A helical surface that mixes methionines and leucines with lysines and acidic residues poses a double problem: a binder must cover the nonpolar patches without stranding the charges beside them. Here the surface belongs to a DUF507 domain-containing protein from an Acidobacteriota bacterium, and the binder is a nanobody. All structures and effects on binding described here are computed predictions, not experimental measurements.

Target sequence: MRLTSDEIEFLSRKIVKTLVAEGKLEVDSQPRVMGDIMKVITDEMSVEDRLNEEVRAVLMQHAAEMERSNMSYTDMFKMLKKKMAKEKGIIL

Starting nanobody: QVQLQESGGGLVQAGGSLRLSCAASGGTSGIDIMAWFRQAPGKAREFAAGIYVEDNDTDYEDSVKGRFTISRDNAKNTMYLQMNSLKPEDTAVYYCAAIELHQDSSGRFTLKDLYWGKGTQVTVSS

Backbone model:
């Protein structure tokens, strides 16, 4: 599931307001911390997209071999993605 | 070159069991994933079960979960598929597959090789 920019901003604002209300964040730090949270969420959401593109690239390089074997693209994509995520330390 | 040899196929009554073996030989140290695929007449070769060599994690196709168990004997470079509660729908040629990935110095992956066995027939009669 992908989050929009508006959804990321909303979540980040809610997190910062909660931290201020709990006394864990100074009010003057809200804009900076909100920006930091938004960046972390955006970066995490893009990790799986980059992984998906790399898996697709691997499969495209061997498309003729997959067709010759009459092999399911979906099954191969899933297996390669899981193996590559393990090697990169990405939690799926 | 990796070579894969399946064994253990045959004719069995519905509800019965079979154990397939896949012996891997040759340059096997680079294999990342081993898997069983099956091909019913007139159909595509489809995934049944897979095992990740590094950590022995497994995946199963939904229709075989709970009935099939994939395992591996690391010392023998042999993969097994224990098939229980067999159904006529399980009738197919079962192929052992081995997948080798290459990761370059920048961390990018390519599919180095995909190896197939010759297949073993499993026939489940009603």
């Amino acid at each position: 599931m992908r989050l929009t920019s508006d959804e990321i901003e909303f979540l980040s604002r809610k997190i910062v307001k909660t931290l201020v209300a709990e006394g864990k964040l100074e009010v003057d730090s809200q804009p900076r911390v909100m920006g930091d949270i938004m960046k972390v969420i955006t970066d995490e959401m893009s990790v799986e997209d980059r992984l998906n593109e790399e898996v697709r690239a691997v499969l495209m390089q061997h498309a003729a071999e997959m067709e010759r074997s009459n092999m399911s693209y979906t099954d191969m994509f899933k297996m390669l993605k899981k193996k590559m995520a393990k090697e990169k330390g990405i939690i799926l | 070159q990796v070579q894969l040899q399946e064994s253990g196929g045959g004719l069995v009554q519905a509800g019965g069991s079979l154990r397939l073996s896949c012996a891997a030989s040759g340059g096997t140290s680079g294999i990342d994933i081993m898997a069983w695929f099956r091909q019913a007449p007139g159909k595509a070769r489809e995934f049944a079960a897979g095992i990740y060599v590094e950590d022995n994690d497994t995946d199963y196709e939904d229709s075989v979960k709970g009935r099939f168990t994939i395992s591996r004997d690391n010392a023998k470079n042999t993969m097994y598929l224990q098939m229980n509660s067999l159904k006529p729908e399980d009738t197919a040629v079962y192929y052992c597959a081995a997948i080798e990935l290459h990761q370059d110095s920048s961390g990018r992956f390519t599919l180095k090789d995909l190896y197939w066995g010759k297949g073993t027939q499993v026939t489940v009669s009603s």

Numbering runs sequentially along each chain and follows no antibody scheme. Every mutation is made in the binder and judged against the incumbent, the best design so far.

Step 1 introduces L111P in CDR3, where the leucine lies against target H62 and hydrogen bonds to it through the backbone. The variant ranks lower and is set aside. It has no reliable pose, possibly because proline, with its constrained backbone and missing amide hydrogen, disrupts that bond.

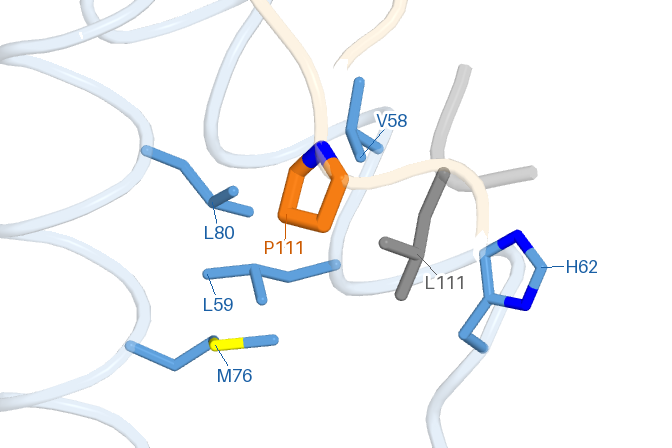
L111P overlaid on the earlier pose near target V58, L59, H62, M76 and L80, with the old side chain gray, the new one orange and target residues blue. Dashes in these pictures mark polar contacts in a single prediction; only those that persist from model to model count as bonds in the text.

Step 2 combines Y52L/K112F. The CDR2 tyrosine rests on target M79, K82, K83 and K86, while the CDR3 lysine has no stable partner. Predicted binding is stronger, and the double mutant becomes the incumbent. Binder L52 keeps the tyrosine's partners. F112 settles among target V58, L59, H62, M76 and L80 and takes over the backbone hydrogen bond to H62 from binder L111. Covering this largely nonpolar patch is a plausible source of the gain, although this step cannot separate the two mutations.

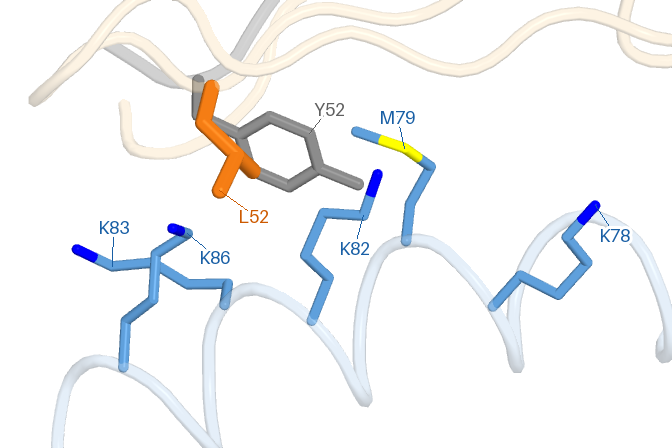
Y52L with target K78, M79, K82, K83 and K86.

In step 3, T110D replaces a CDR3 threonine that only grazes target V58 and Q61. The change is predicted to be neutral and is not kept. The aspartate makes a backbone hydrogen bond to Q61, apparently worth little at the interface's edge.

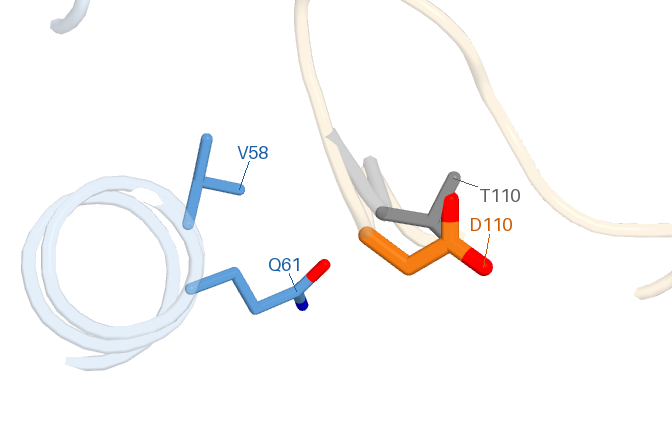
T110D beside target V58 and Q61.

Step 4 returns to L111P, with the leucine now touching target H62 without hydrogen bonding to it. The variant comes out ahead in the prediction and is adopted. The proline sits against target Q61 and H62. With binder F112 supplying the backbone bond, the loop can probably accept a proline that it previously could not, so the value of a mutation depends on its neighbors.

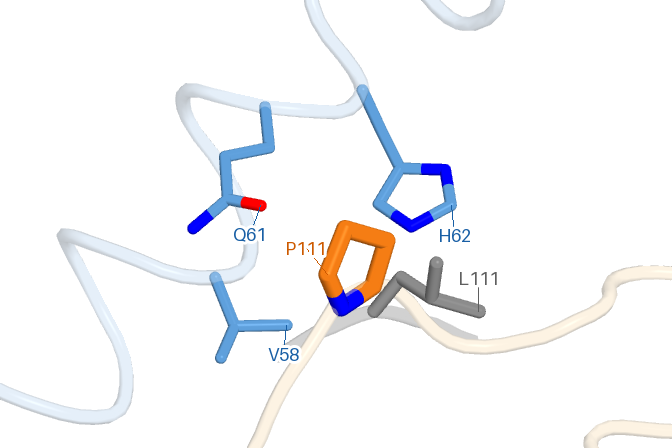
L111P with target V58, Q61 and H62.

Step 5 tests F109K. This CDR3 phenylalanine contacts target E54, M84, E87 and K88, with a backbone hydrogen bond to that E54. Predicted binding is much weaker, and the mutation is dropped. No dependable pose emerges. Although the nearby glutamates might seem to invite a cation, the site probably needs a broad ring against the methionine and the aliphatic stems of the charged residues.

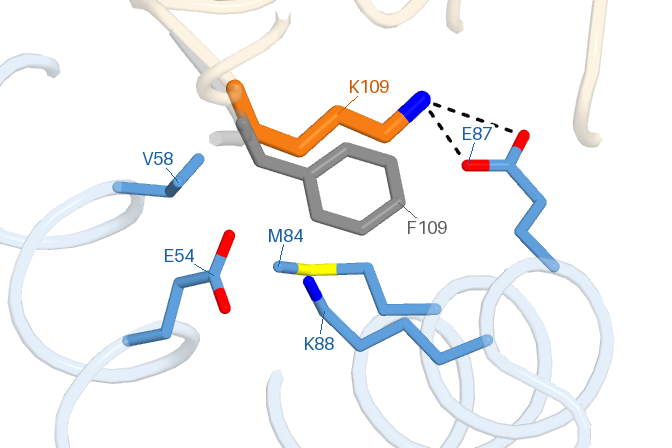
F109K among target E54, V58, M84, E87 and K88.

Step 6, E54D, shortens the binder's own E54, a CDR2 residue that forms a salt bridge with target K83 near the like-charged target E87. The ranking holds level, so glutamate stays. Aspartate preserves both the attraction and the repulsion, which likely explains the tie.

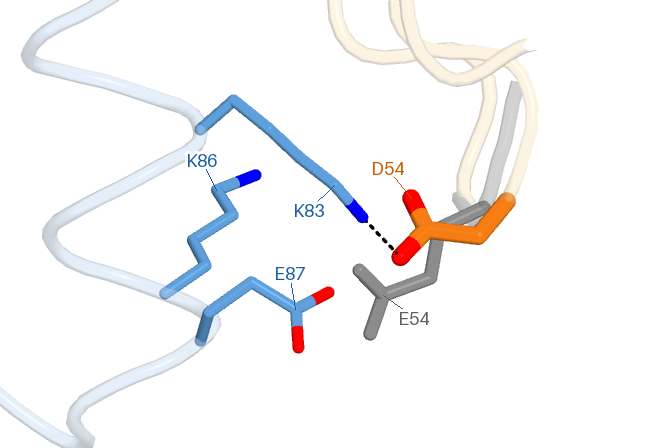
Binder E54D near target K83, K86 and E87.

Step 7 makes F112N, at the ring nestled among target V58, L59, H62, M76 and L80. The mutation is predicted to be strongly deleterious and is rejected. The binder cannot be placed with confidence, presumably because a small polar amide is a poor cover for this hydrophobic patch.

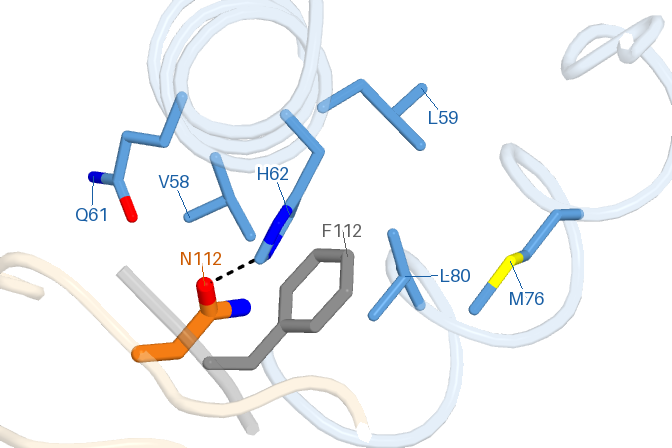
F112N with target V58, L59, Q61, H62, M76 and L80.

Step 8 pairs I51L/D59L in CDR2. The isoleucine scarcely reaches target M79, whereas the aspartate touches M79 and forms a salt bridge with target K78. The pair comes out behind in the prediction and is discarded. Both leucines retain the old relationship to M79, but the salt bridge is gone. That loss may be the cost, though neither mutation is tested alone.

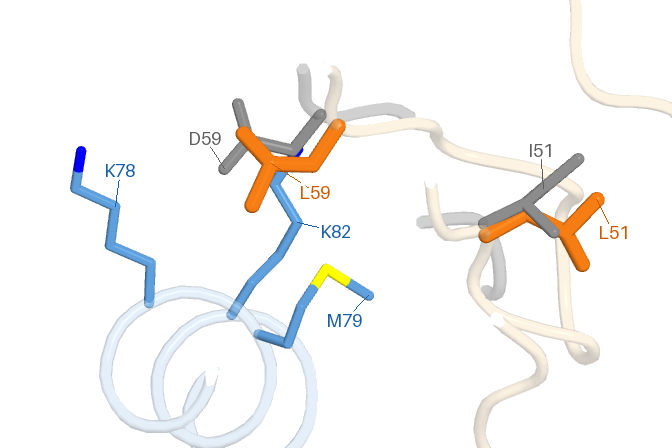
I51L/D59L beside target K78, M79 and K82.

In step 9, L114A trims a CDR3 leucine that leans on target E65. The predicted effect is large and positive, making this the incumbent. The alanine meets target Y73, as does binder framework residue F37, and binder F47 gains contact with target M76. Removing bulk seems to let the framework aromatics seat more favorably on the target.

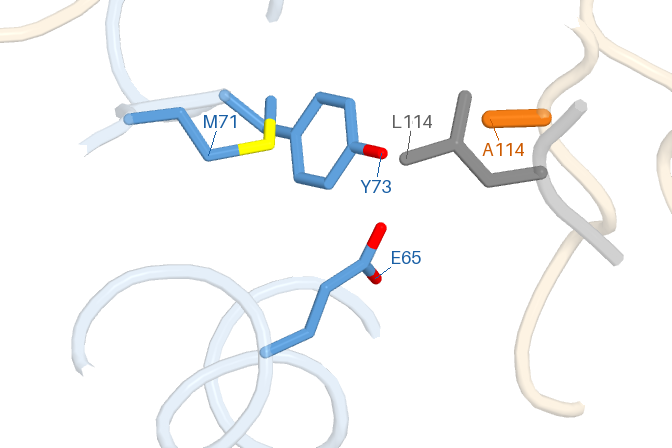
L114A with target E65, M71 and Y73.

Step 10, F109W, enlarges the ring lying on target E54, M84, E87 and K88. Predicted binding is essentially unchanged, and phenylalanine remains. Tryptophan keeps those partners, hydrogen bonds to target E54 and also reaches target V58, suggesting room for a larger aromatic but no reward for it.

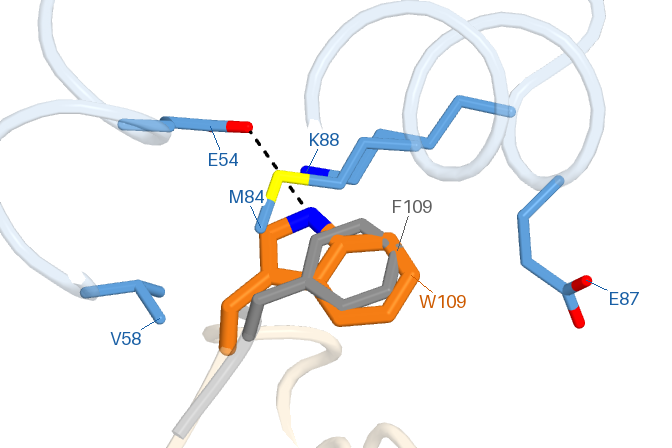
F109W among target E54, V58, M84, E87 and K88.

Step 11 applies L101S to a CDR3 leucine resting on target K83. The variant ranks alongside the incumbent without displacing it. Serine hardly touches K83, while binder D57 gains a salt bridge to target K86. The leucine's contact is either minor or compensated.

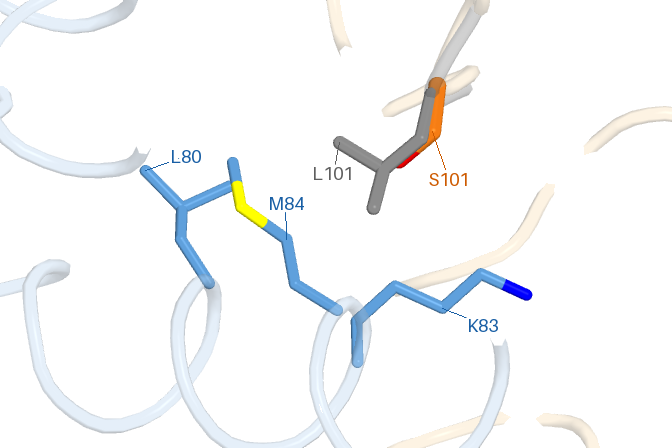
L101S near target L80, K83 and M84.

Step 12 tries F112I, where the phenylalanine now engages target V58, H62, Y73, M76 and L80. The variant falls far behind in the prediction and is abandoned. Isoleucine keeps its contact and backbone bond with H62 but loses the other partners. Hydrophobicity alone thus appears insufficient without the reach and flat face of the ring.

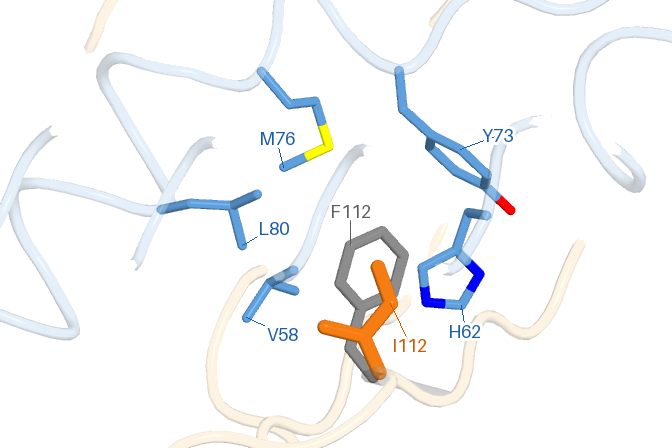
F112I with target V58, H62, Y73, M76 and L80.

Step 13, F109Y, adds a hydroxyl to the ring that contacts target E54, M84, E87 and K88. The predicted effect is negligible, and the incumbent stands. Tyrosine loses contact with E87 but holds the rest, including the backbone bond, consistent with a general preference for an aromatic here.

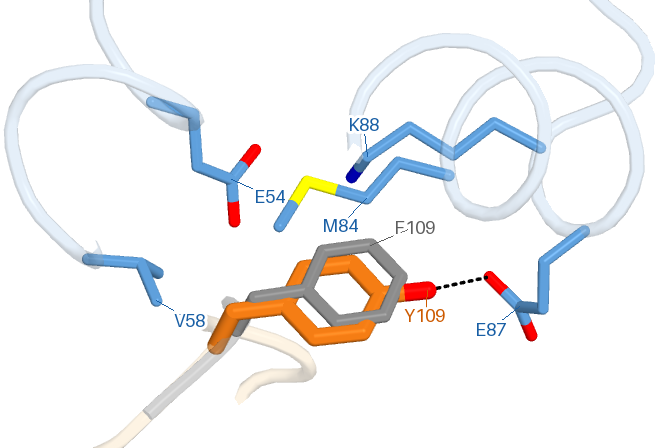
F109Y among target E54, V58, M84, E87 and K88.

Step 14 joins G50M/D57E in CDR2. The glycine is in marginal contact with target M79, and the aspartate forms a salt bridge with target K82. The variant ranks much lower and is not retained. The methionine presses on M79 and K82, and the glutamate pairs with both K82 and target K86. Elsewhere, the binder loses its D32 salt bridge to target K83 and its F37 contact with target Y73. Added bulk may push the surfaces out of register, but neither mutation can be singled out.

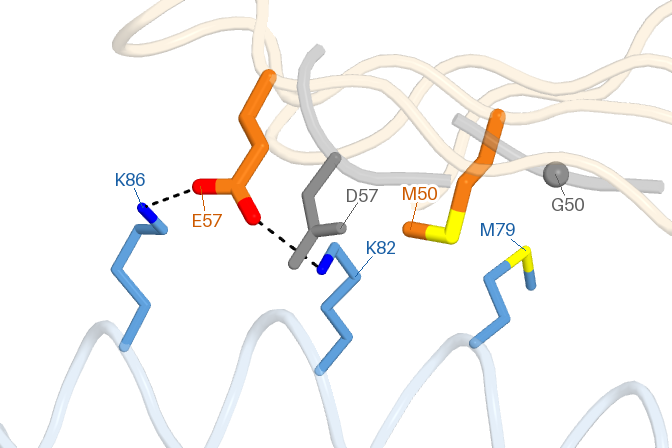
G50M/D57E with target M79, K82 and K86.

In step 15, P111M replaces the proline lying against target Q61 and H62. The prediction is indifferent, so proline is kept. Methionine merely brushes these residues and target V58. Proline is evidently not essential, and the contacts do not explain why methionine matches it when leucine ranked below it.

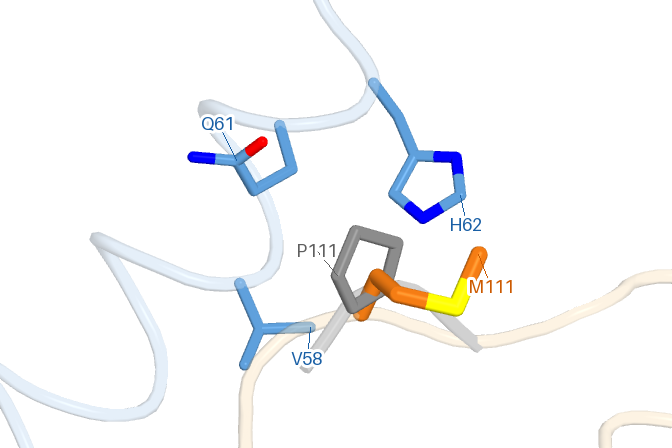
P111M beside target V58, Q61 and H62.

Step 16, F112K, restores the starting lysine in place of the ring on target V58, H62, Y73, M76 and L80. Predicted binding is weaker, and the reversion is rejected. The pose shifts, the lysine only skims target E65 and S69, and binder D32 loses its salt bridge with target K83. This isolates position 112 and supports a role for the phenylalanine in the gain at step 2.

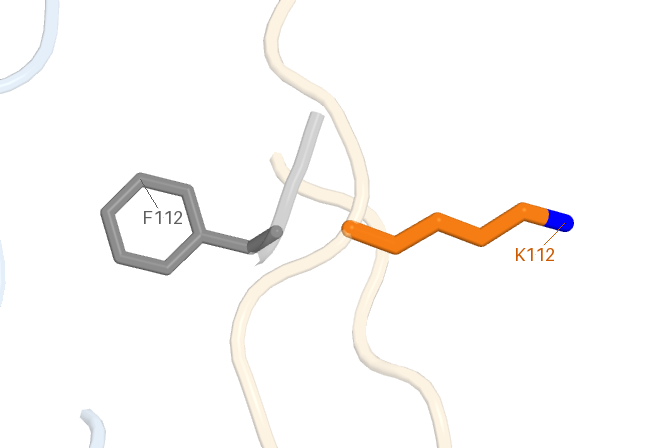
F112K, with the old binder overlaid on the new pose and no target residue near enough to be drawn.

Step 17 introduces T58M at a CDR2 threonine whose backbone hydrogen bonds to target K82. It is predicted to be neutral and is left out. The bond persists, as expected of an interaction that does not use the side chain.

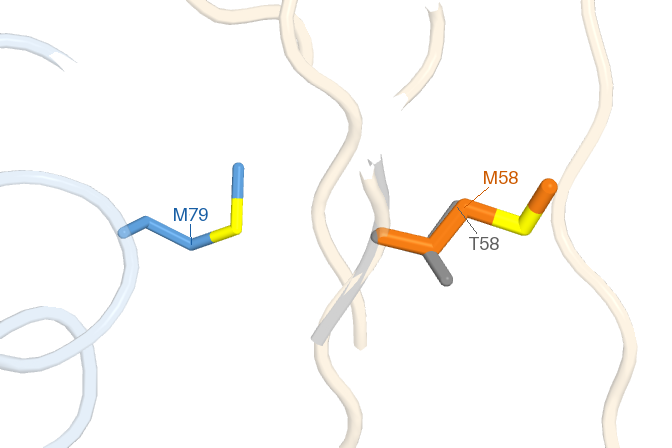
T58M near target M79.

Step 18, R108F, alters a CDR3 arginine with only a glancing contact to target E54. The variant ranks about the same, and arginine stays. Phenylalanine makes equally little contact, so this side chain probably contributes little to the interface.

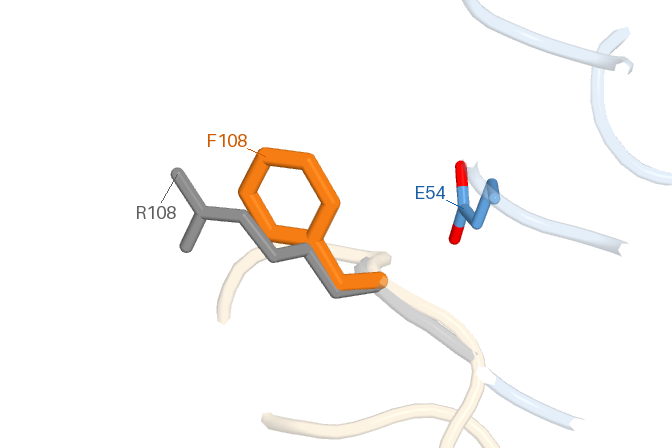
R108F near target E54.

Step 19 makes I33T in CDR1, where the isoleucine lies on target M79 and L80. The predicted effect is negative, and the incumbent is retained. Threonine keeps just a faint contact with M79, and binder F112 loses target M76 and L80. The smaller, more polar residue likely loosens the shared hydrophobic packing.

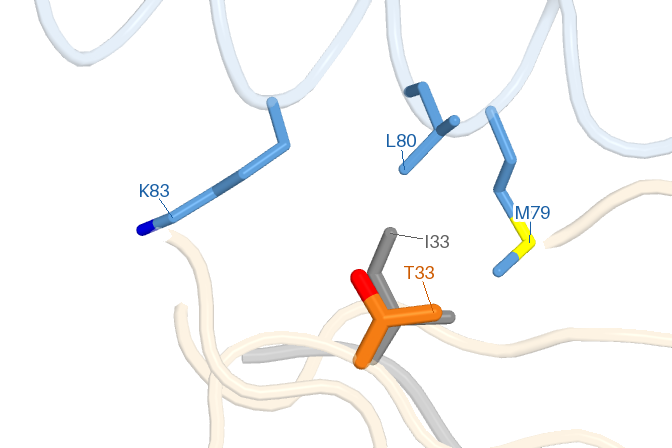
I33T with target M79, L80 and K83.

The best design overall carries Y52L/L111P/K112F/L114A. It ranks far above the starting nanobody, and its interface is predicted with confidence.

Final sequence: QVQLQESGGGLVQAGGSLRLSCAASGGTSGIDIMAWFRQAPGKAREFAAGILVEDNDTDYEDSVKGRFTISRDNAKNTMYLQMNSLKPEDTAVYYCAAIELHQDSSGRFTPFDAYWGKGTQVTVSS

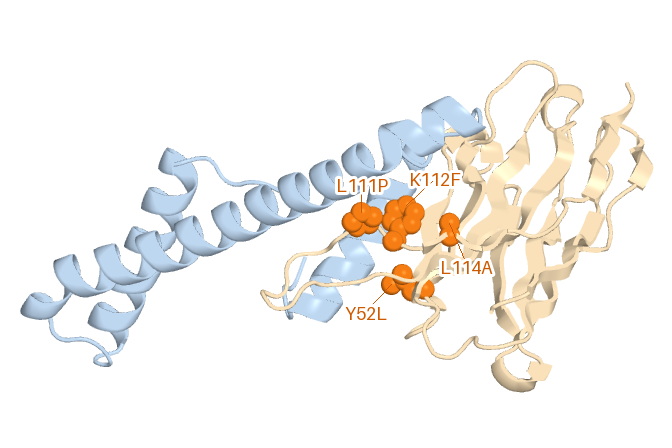
The final complex, with the target pale blue, the binder pale orange and the side chains that differ from the start as orange spheres.

Against this target, the predictions favor two aromatic anchors in CDR3. Binder position 112 prefers phenylalanine over the patch formed by target V58, H62, Y73, M76 and L80, while position 109 accepts phenylalanine, tyrosine or tryptophan beside target M84 and K88. They also favor a nonpolar isoleucine at binder position 33 against target M79 and L80, and a small residue at 114, which appears to let binder F37 and F47 meet target Y73 and M76. Acidic binder residues D32, E54, D55 and D57 complement target K82, K83 and K86, whereas binder positions 58, 101, 108 and 110 tolerate the substitutions tried. The changes to avoid, according to the predictions, are loss of either aromatic ring, threonine at 33, the pairs G50M/D57E and I51L/D59L, and proline at 111 while that residue still supplies the backbone bond to target H62.